How does a binder grip a surface where backbone groups and charged side chains sit right beside greasy methionines? Polar groups that give up water need new partners, while nonpolar ones need close-fitting cover. That is the problem posed by this site on a rhodanese-related sulfurtransferase from Rhodospirillales.

The target sequence: MFGWFTNPAAEATLAAHVKLTAPRTIMQWIEDDSVVIVDVREENEWASAHIPGATLMPLSRFNPAAVPVDSSKRLVFHCQSGMRCGMAAAKMVEAGFDGEINRMEGGLMGWRMQGGKIATS

The starting design, an 89-residue minibinder: QKEPKSPEEARELIAEIAKEASPELAEFLAELSADDKLLARLNPGLGAILRSVQEDDKAAAQEGKKNPALYRRELQIQFKKFEDRLKNQ

All structures and binding effects here are computed predictions, not measurements.

The binder docks mainly through helices 4 and 5. Its D56 reaches into the target's C79–R84 stretch, while its E63, R73 and E74 form salt bridges with target K91, E11 and R103, respectively. Every mutation is in the binder, and each candidate is compared with the parent, the best design so far.

Does R85I, in helix 5, raise, lower or preserve binding?

Prediction: It roughly preserves it. The arginine only grazes target M113, and isoleucine finds no lasting partner, although binder F82 now meets target M109. Little seems to be at stake here in this parent, which stays as it is.

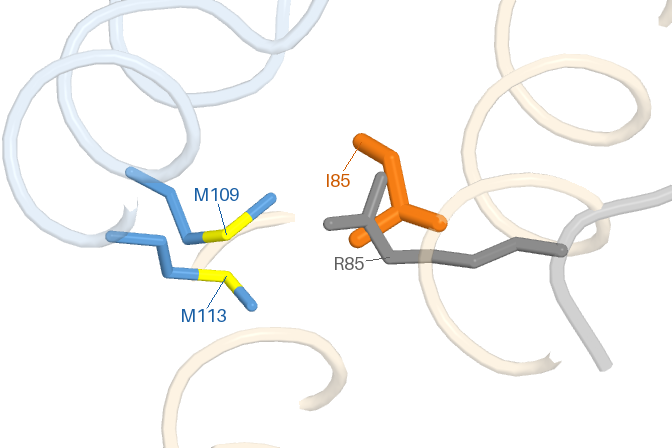
R85I near target M109 and M113, with the old side chain gray, the new one orange and target residues blue. Each close-up shows one of several predicted models, with close polar atoms joined by dashes; the text follows the consensus of the predictions, so the two can differ.

Gain, loss or no change from A60Q, in helix 4?

Prediction: A large loss. The alanine sits at the edge of contact with target R84 and M87, and with glutamine the binder cannot be placed reliably. A longer polar side chain may simply not fit. A60 stays.

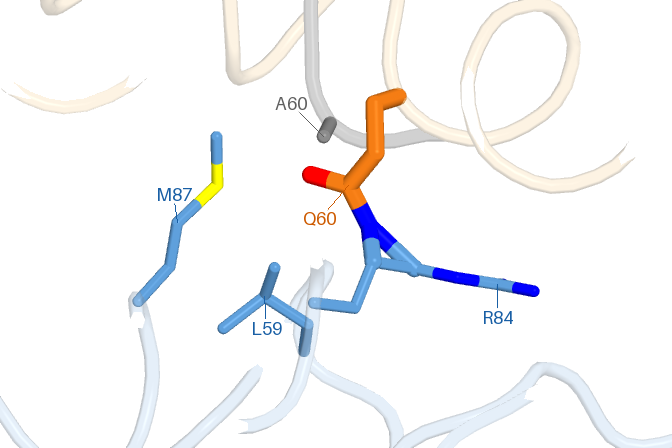
A60Q with target L59, R84 and M87.

What's the binding verdict on A60E with E63S, both in helix 4?

Prediction: Unfavorable, with much weaker binding. In the parent, E63 lies against target L59 and M87 and pairs with target K91. Serine lacks that reach and charge, while glutamate may crowd position 60. The candidate has no dependable docking, and either mutation could be responsible. Neither is kept.

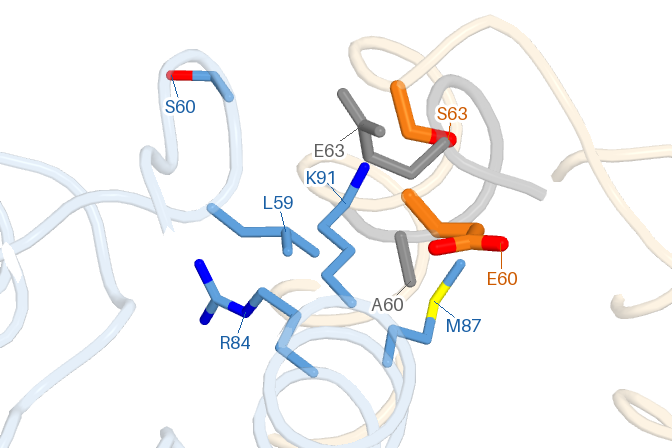
A60E and E63S overlaid on the parent's pose, with target L59, R84, M87 and K91.

Does L70V, in helix 5, strengthen binding, weaken it or leave it alone?

Prediction: It weakens it. Leucine rests on target A90, whereas the valine candidate's placement is uncertain. Valine is also nonpolar, but it is shorter and less comfortable in a helix, and either could matter. L70 stays.

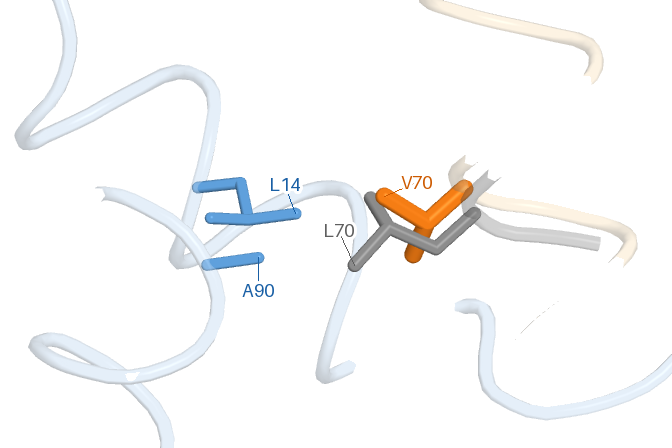
L70V with target L14 and A90.

Is Q78H, in helix 5, a gain, a loss or neither?

Prediction: A loss. Glutamine touches target S81 and M83, but histidine keeps only S81. New contacts from binder A60 to target R84 and binder R73 to target L14 apparently do not compensate. The rigid ring may fit poorly beside the methionine, and the parent stands.

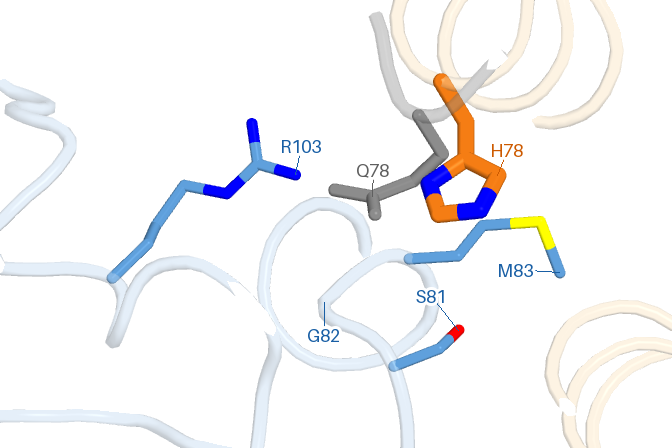
Q78H with target S81, G82, M83 and R103.

What's the verdict on E55I, in helix 4?

Prediction: Favorable, with stronger binding. The glutamate sits near another negative charge, target E45. Isoleucine removes that pairing and leans on target Q80, so relief of repulsion and added packing probably both help. E55I is carried forward.

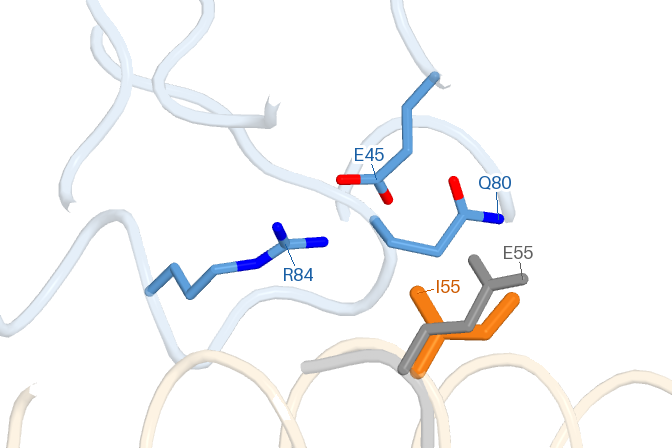
E55I with target E45, Q80 and R84.

Do Q78A and K81A together, in helix 5, raise, lower or preserve binding?

Prediction: They raise it. In this parent, Q78 hydrogen-bonds to the backbone of target G82, and K81 forms a salt bridge with target E105. The alanines give up both bonds but still touch target M83 and E105, respectively. Elsewhere, binder D56, Y71 and I77 gain packing against target R84, M87 and R103, in that order.

Why might losing polar bonds help? Long, flexible side chains pay to shed water and hold still, whereas alanine favors a helix and may let it settle closer. Both mutations join the parent, their separate shares unknown.

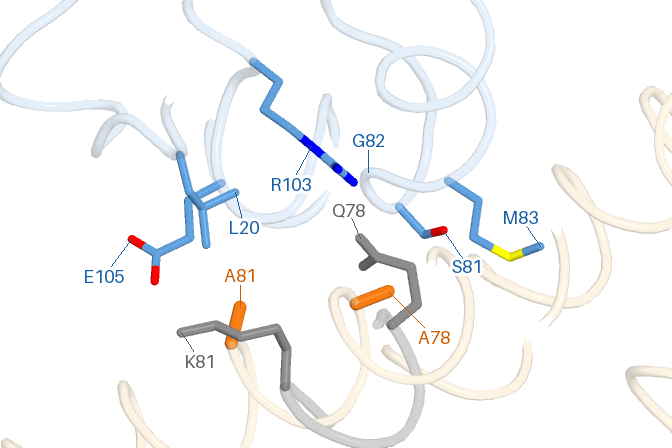
Q78A and K81A with target G82, M83, R103 and E105.

Gain, loss or no change from S52A with V53H, in helix 4?

Prediction: A gain. Position 52 gives up a hydrogen bond to target Q80, but alanine still nestles against target Q80 and M109 and adds S81. Where valine hardly reaches target S81, histidine lies against it and makes a hydrogen bond. Binder A48 takes over target M109 as binder I49 shifts to target M113, and binder A60 meets target M83. The pair seems to seat the helix more snugly, and both are kept.

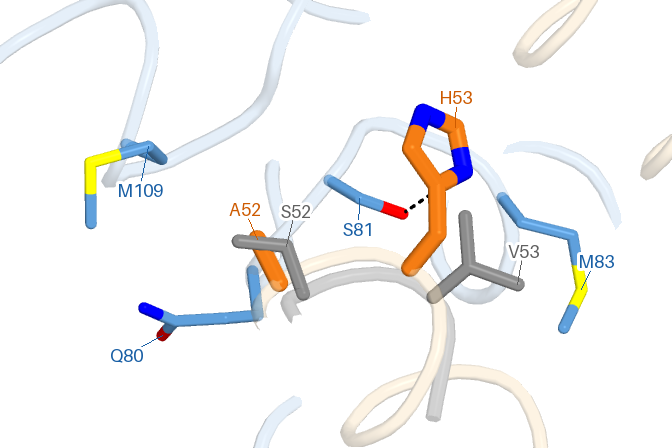
S52A and V53H with target Q80, S81, M83 and M109.

How does binding fare with G64Y, in helix 4?

Prediction: It is much weaker. Glycine only brushes target M87, while tyrosine presses on it and hydrogen-bonds to the backbone of target M83. Yet among other shifts, binder A52 loses target Q80 and binder D56 loses target C79. The bulky ring may win local contacts by disturbing the central ones. G64 stays.

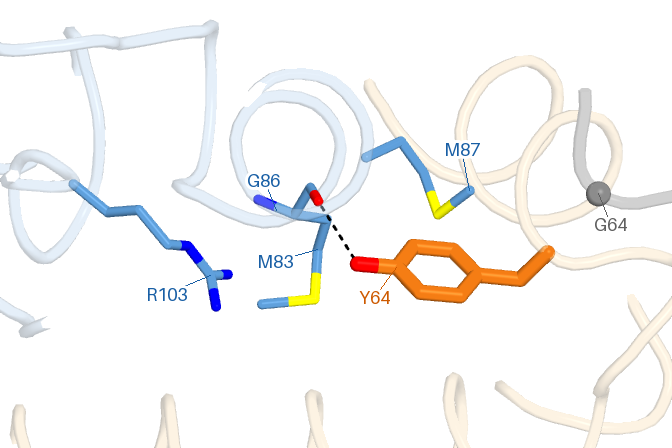
G64Y with target M83, G86, M87 and R103.

Does N67V, in the loop between helices 4 and 5, raise, lower or preserve binding?

Prediction: It lowers it sharply. Asparagine makes only glancing contact with target F5, and the valine candidate yields no trustworthy complex. The contacts do not explain this, though asparagine can adopt turn geometries that valine resists. N67 stays.

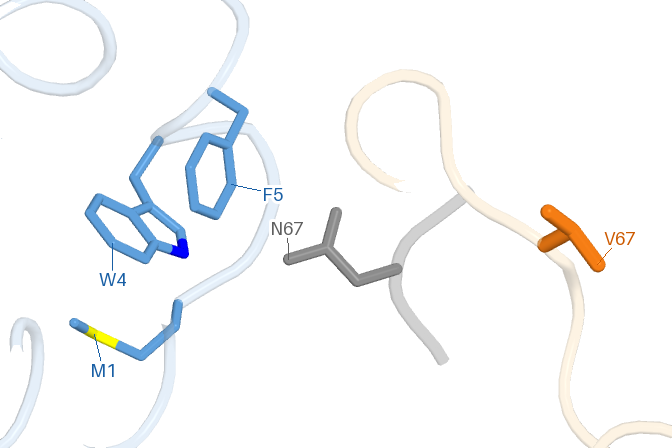
N67V overlaid on the parent's pose, with target M1, W4 and F5.

Do H53A in helix 4 and R85I in helix 5 bring a gain, a loss or no change?

Prediction: A loss. Alanine drops the hydrogen bond to target S81, and isoleucine drops the salt bridge that R85 makes with target E105 in this parent. Binder D57 and F79 pick up target M83, while binder A60 loses it. The earlier neutrality of R85I casts suspicion on H53A, but the arginine's changed role leaves that open. Neither is kept.

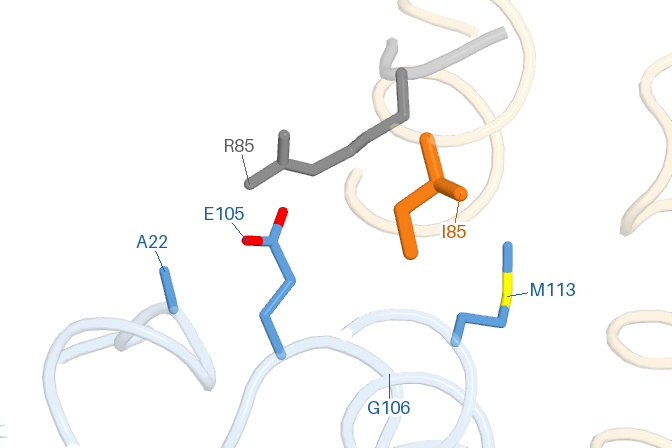
R85I with target A22, E105, G106 and M113.

What's the binding verdict on H53T alone?

Prediction: Unfavorable, with weaker binding. Threonine has a hydroxyl, yet it scarcely reaches target S81, and the histidine's hydrogen bond disappears. This single mutation supports a contribution from H53 itself, probably through reach as well as polarity. H53 stays.

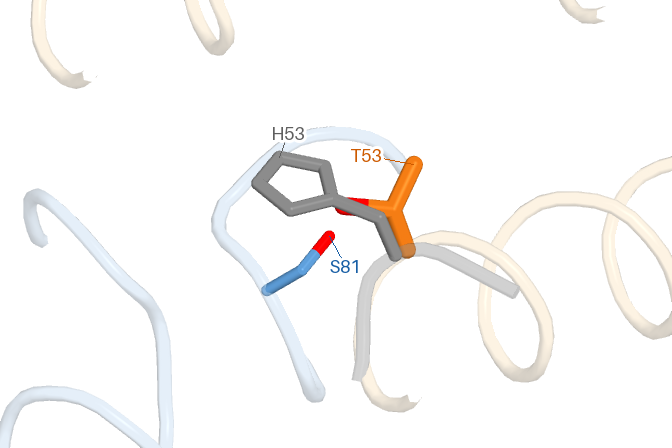
H53T with target S81.

Do A52I and D56E, in helix 4, strengthen binding, weaken it or leave it alone?

Prediction: They weaken it greatly. Binder D56 hydrogen-bonds to the backbone of target Q80 through M83 and to the S81 side chain. Glutamate retains the salt bridge with target R84, but rearranges the backbone bonds and loses the side-chain one. Isoleucine keeps target M109 but loses Q80 and S81, and binder H53 also loses its bond to target S81. Either larger side chain could be pushing the helix off the loop, so the parent stands.

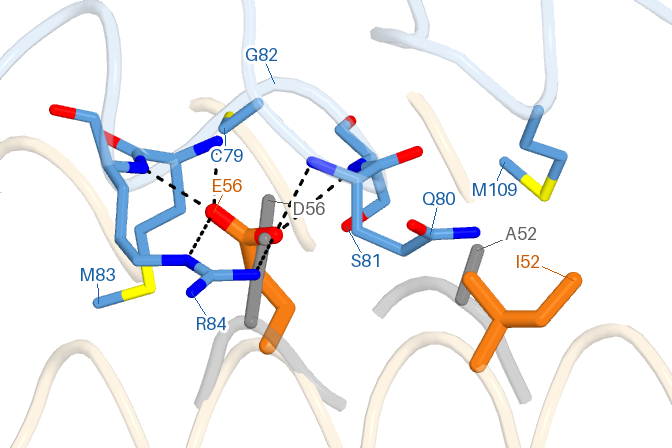
A52I and D56E with target C79 through R84 and M109.

Gain, loss or no change from L70E, in helix 5?

Prediction: A large loss. In this parent, leucine fills a nonpolar patch made by target F5, M87 and A90. No reliable docking emerges with glutamate, whose charge would probably be costly to bury there. Together with L70V, this suggests that both size and hydrophobicity matter. L70 stays.

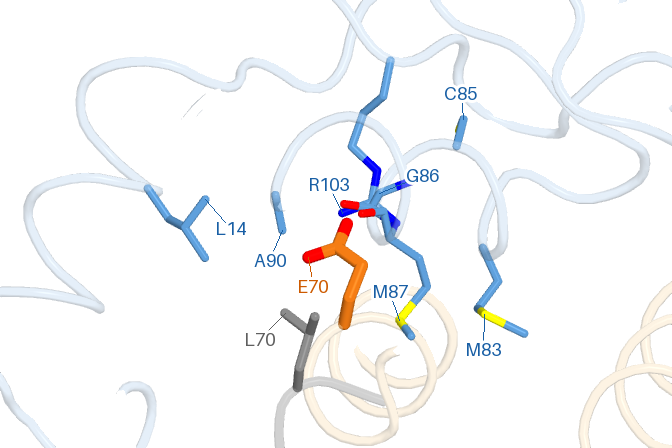
L70E overlaid on the parent's pose, with target L14, M87, A90 and R103.

What's the verdict on A48Y with D56V, in helix 4?

Prediction: Unfavorable, with far weaker binding. Valine cannot supply the aspartate's hydrogen bonds or salt bridge, and tyrosine adds bulk where alanine meets target M109. The binder's position becomes uncertain, and the two effects cannot be separated. Neither is kept.

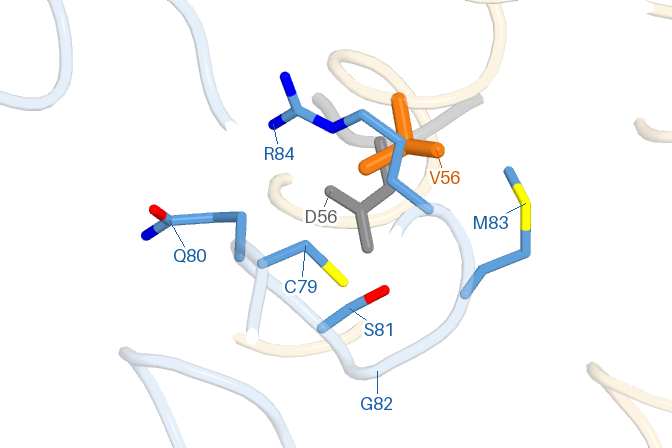
D56V overlaid on the parent's pose, with target C79 through R84.

Does D56V in helix 4, paired with A78S in helix 5, raise, lower or preserve binding?

Prediction: It lowers it steeply. Again there is no convincing complex. The carboxylate is gone, and serine adds a hydroxyl where alanine fits against target G82 and M83. Every candidate that replaces D56 fares much worse, which points to the aspartate, although none changes it alone. The parent stands.

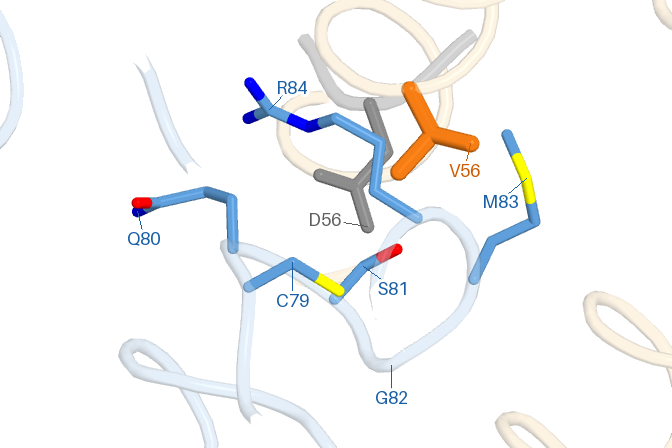
D56V superimposed on the parent's pose, beside target C79 through R84.

The best design overall carries S52A, V53H, E55I, Q78A and K81A. It is predicted to bind far better than the start, with a confidently modelled interface.

Its sequence: QKEPKSPEEARELIAEIAKEASPELAEFLAELSADDKLLARLNPGLGAILRAHQIDDKAAAQEGKKNPALYRRELQIAFKAFEDRLKNQ

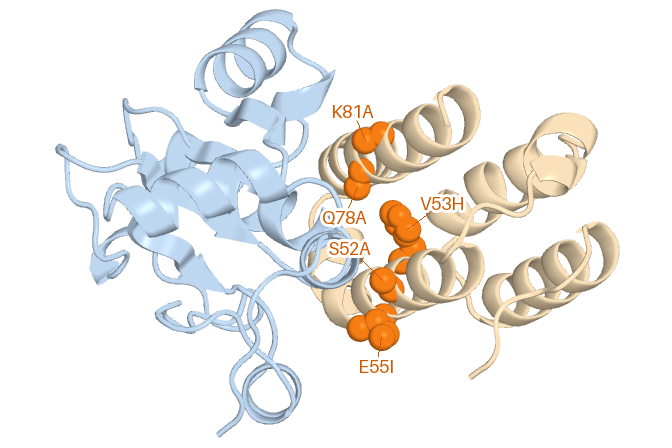
The final complex, with the target pale blue, the binder pale orange and side chains that differ from the start as orange spheres.

So what does this target want? The predictions favor an aspartate at binder position 56, hydrogen-bonded to the target's Q80–M83 backbone and paired with its R84. Nearby, they favor histidine at 53 to reach target S81, and an uncharged, nonpolar side chain at 55 against target Q80. Leucine at 70 covers the target's hydrophobic patch, while binder Y71 and L75 lie on target M83. Salt bridges from binder E63, R73, E74 and R85 surround this core, though their individual worth is unsettled.

The predictions also favor small residues where the helices approach the target: alanine at binder 60, glycine at 64 and, on the evidence of paired mutations, alanine at 52, 78 and 81. Asparagine is preferred to valine at loop position 67. They argue against a negative charge beside target E45, a shorter or charged side chain at binder 70, and bulk that adds a contact at the expense of the fit around binder D56.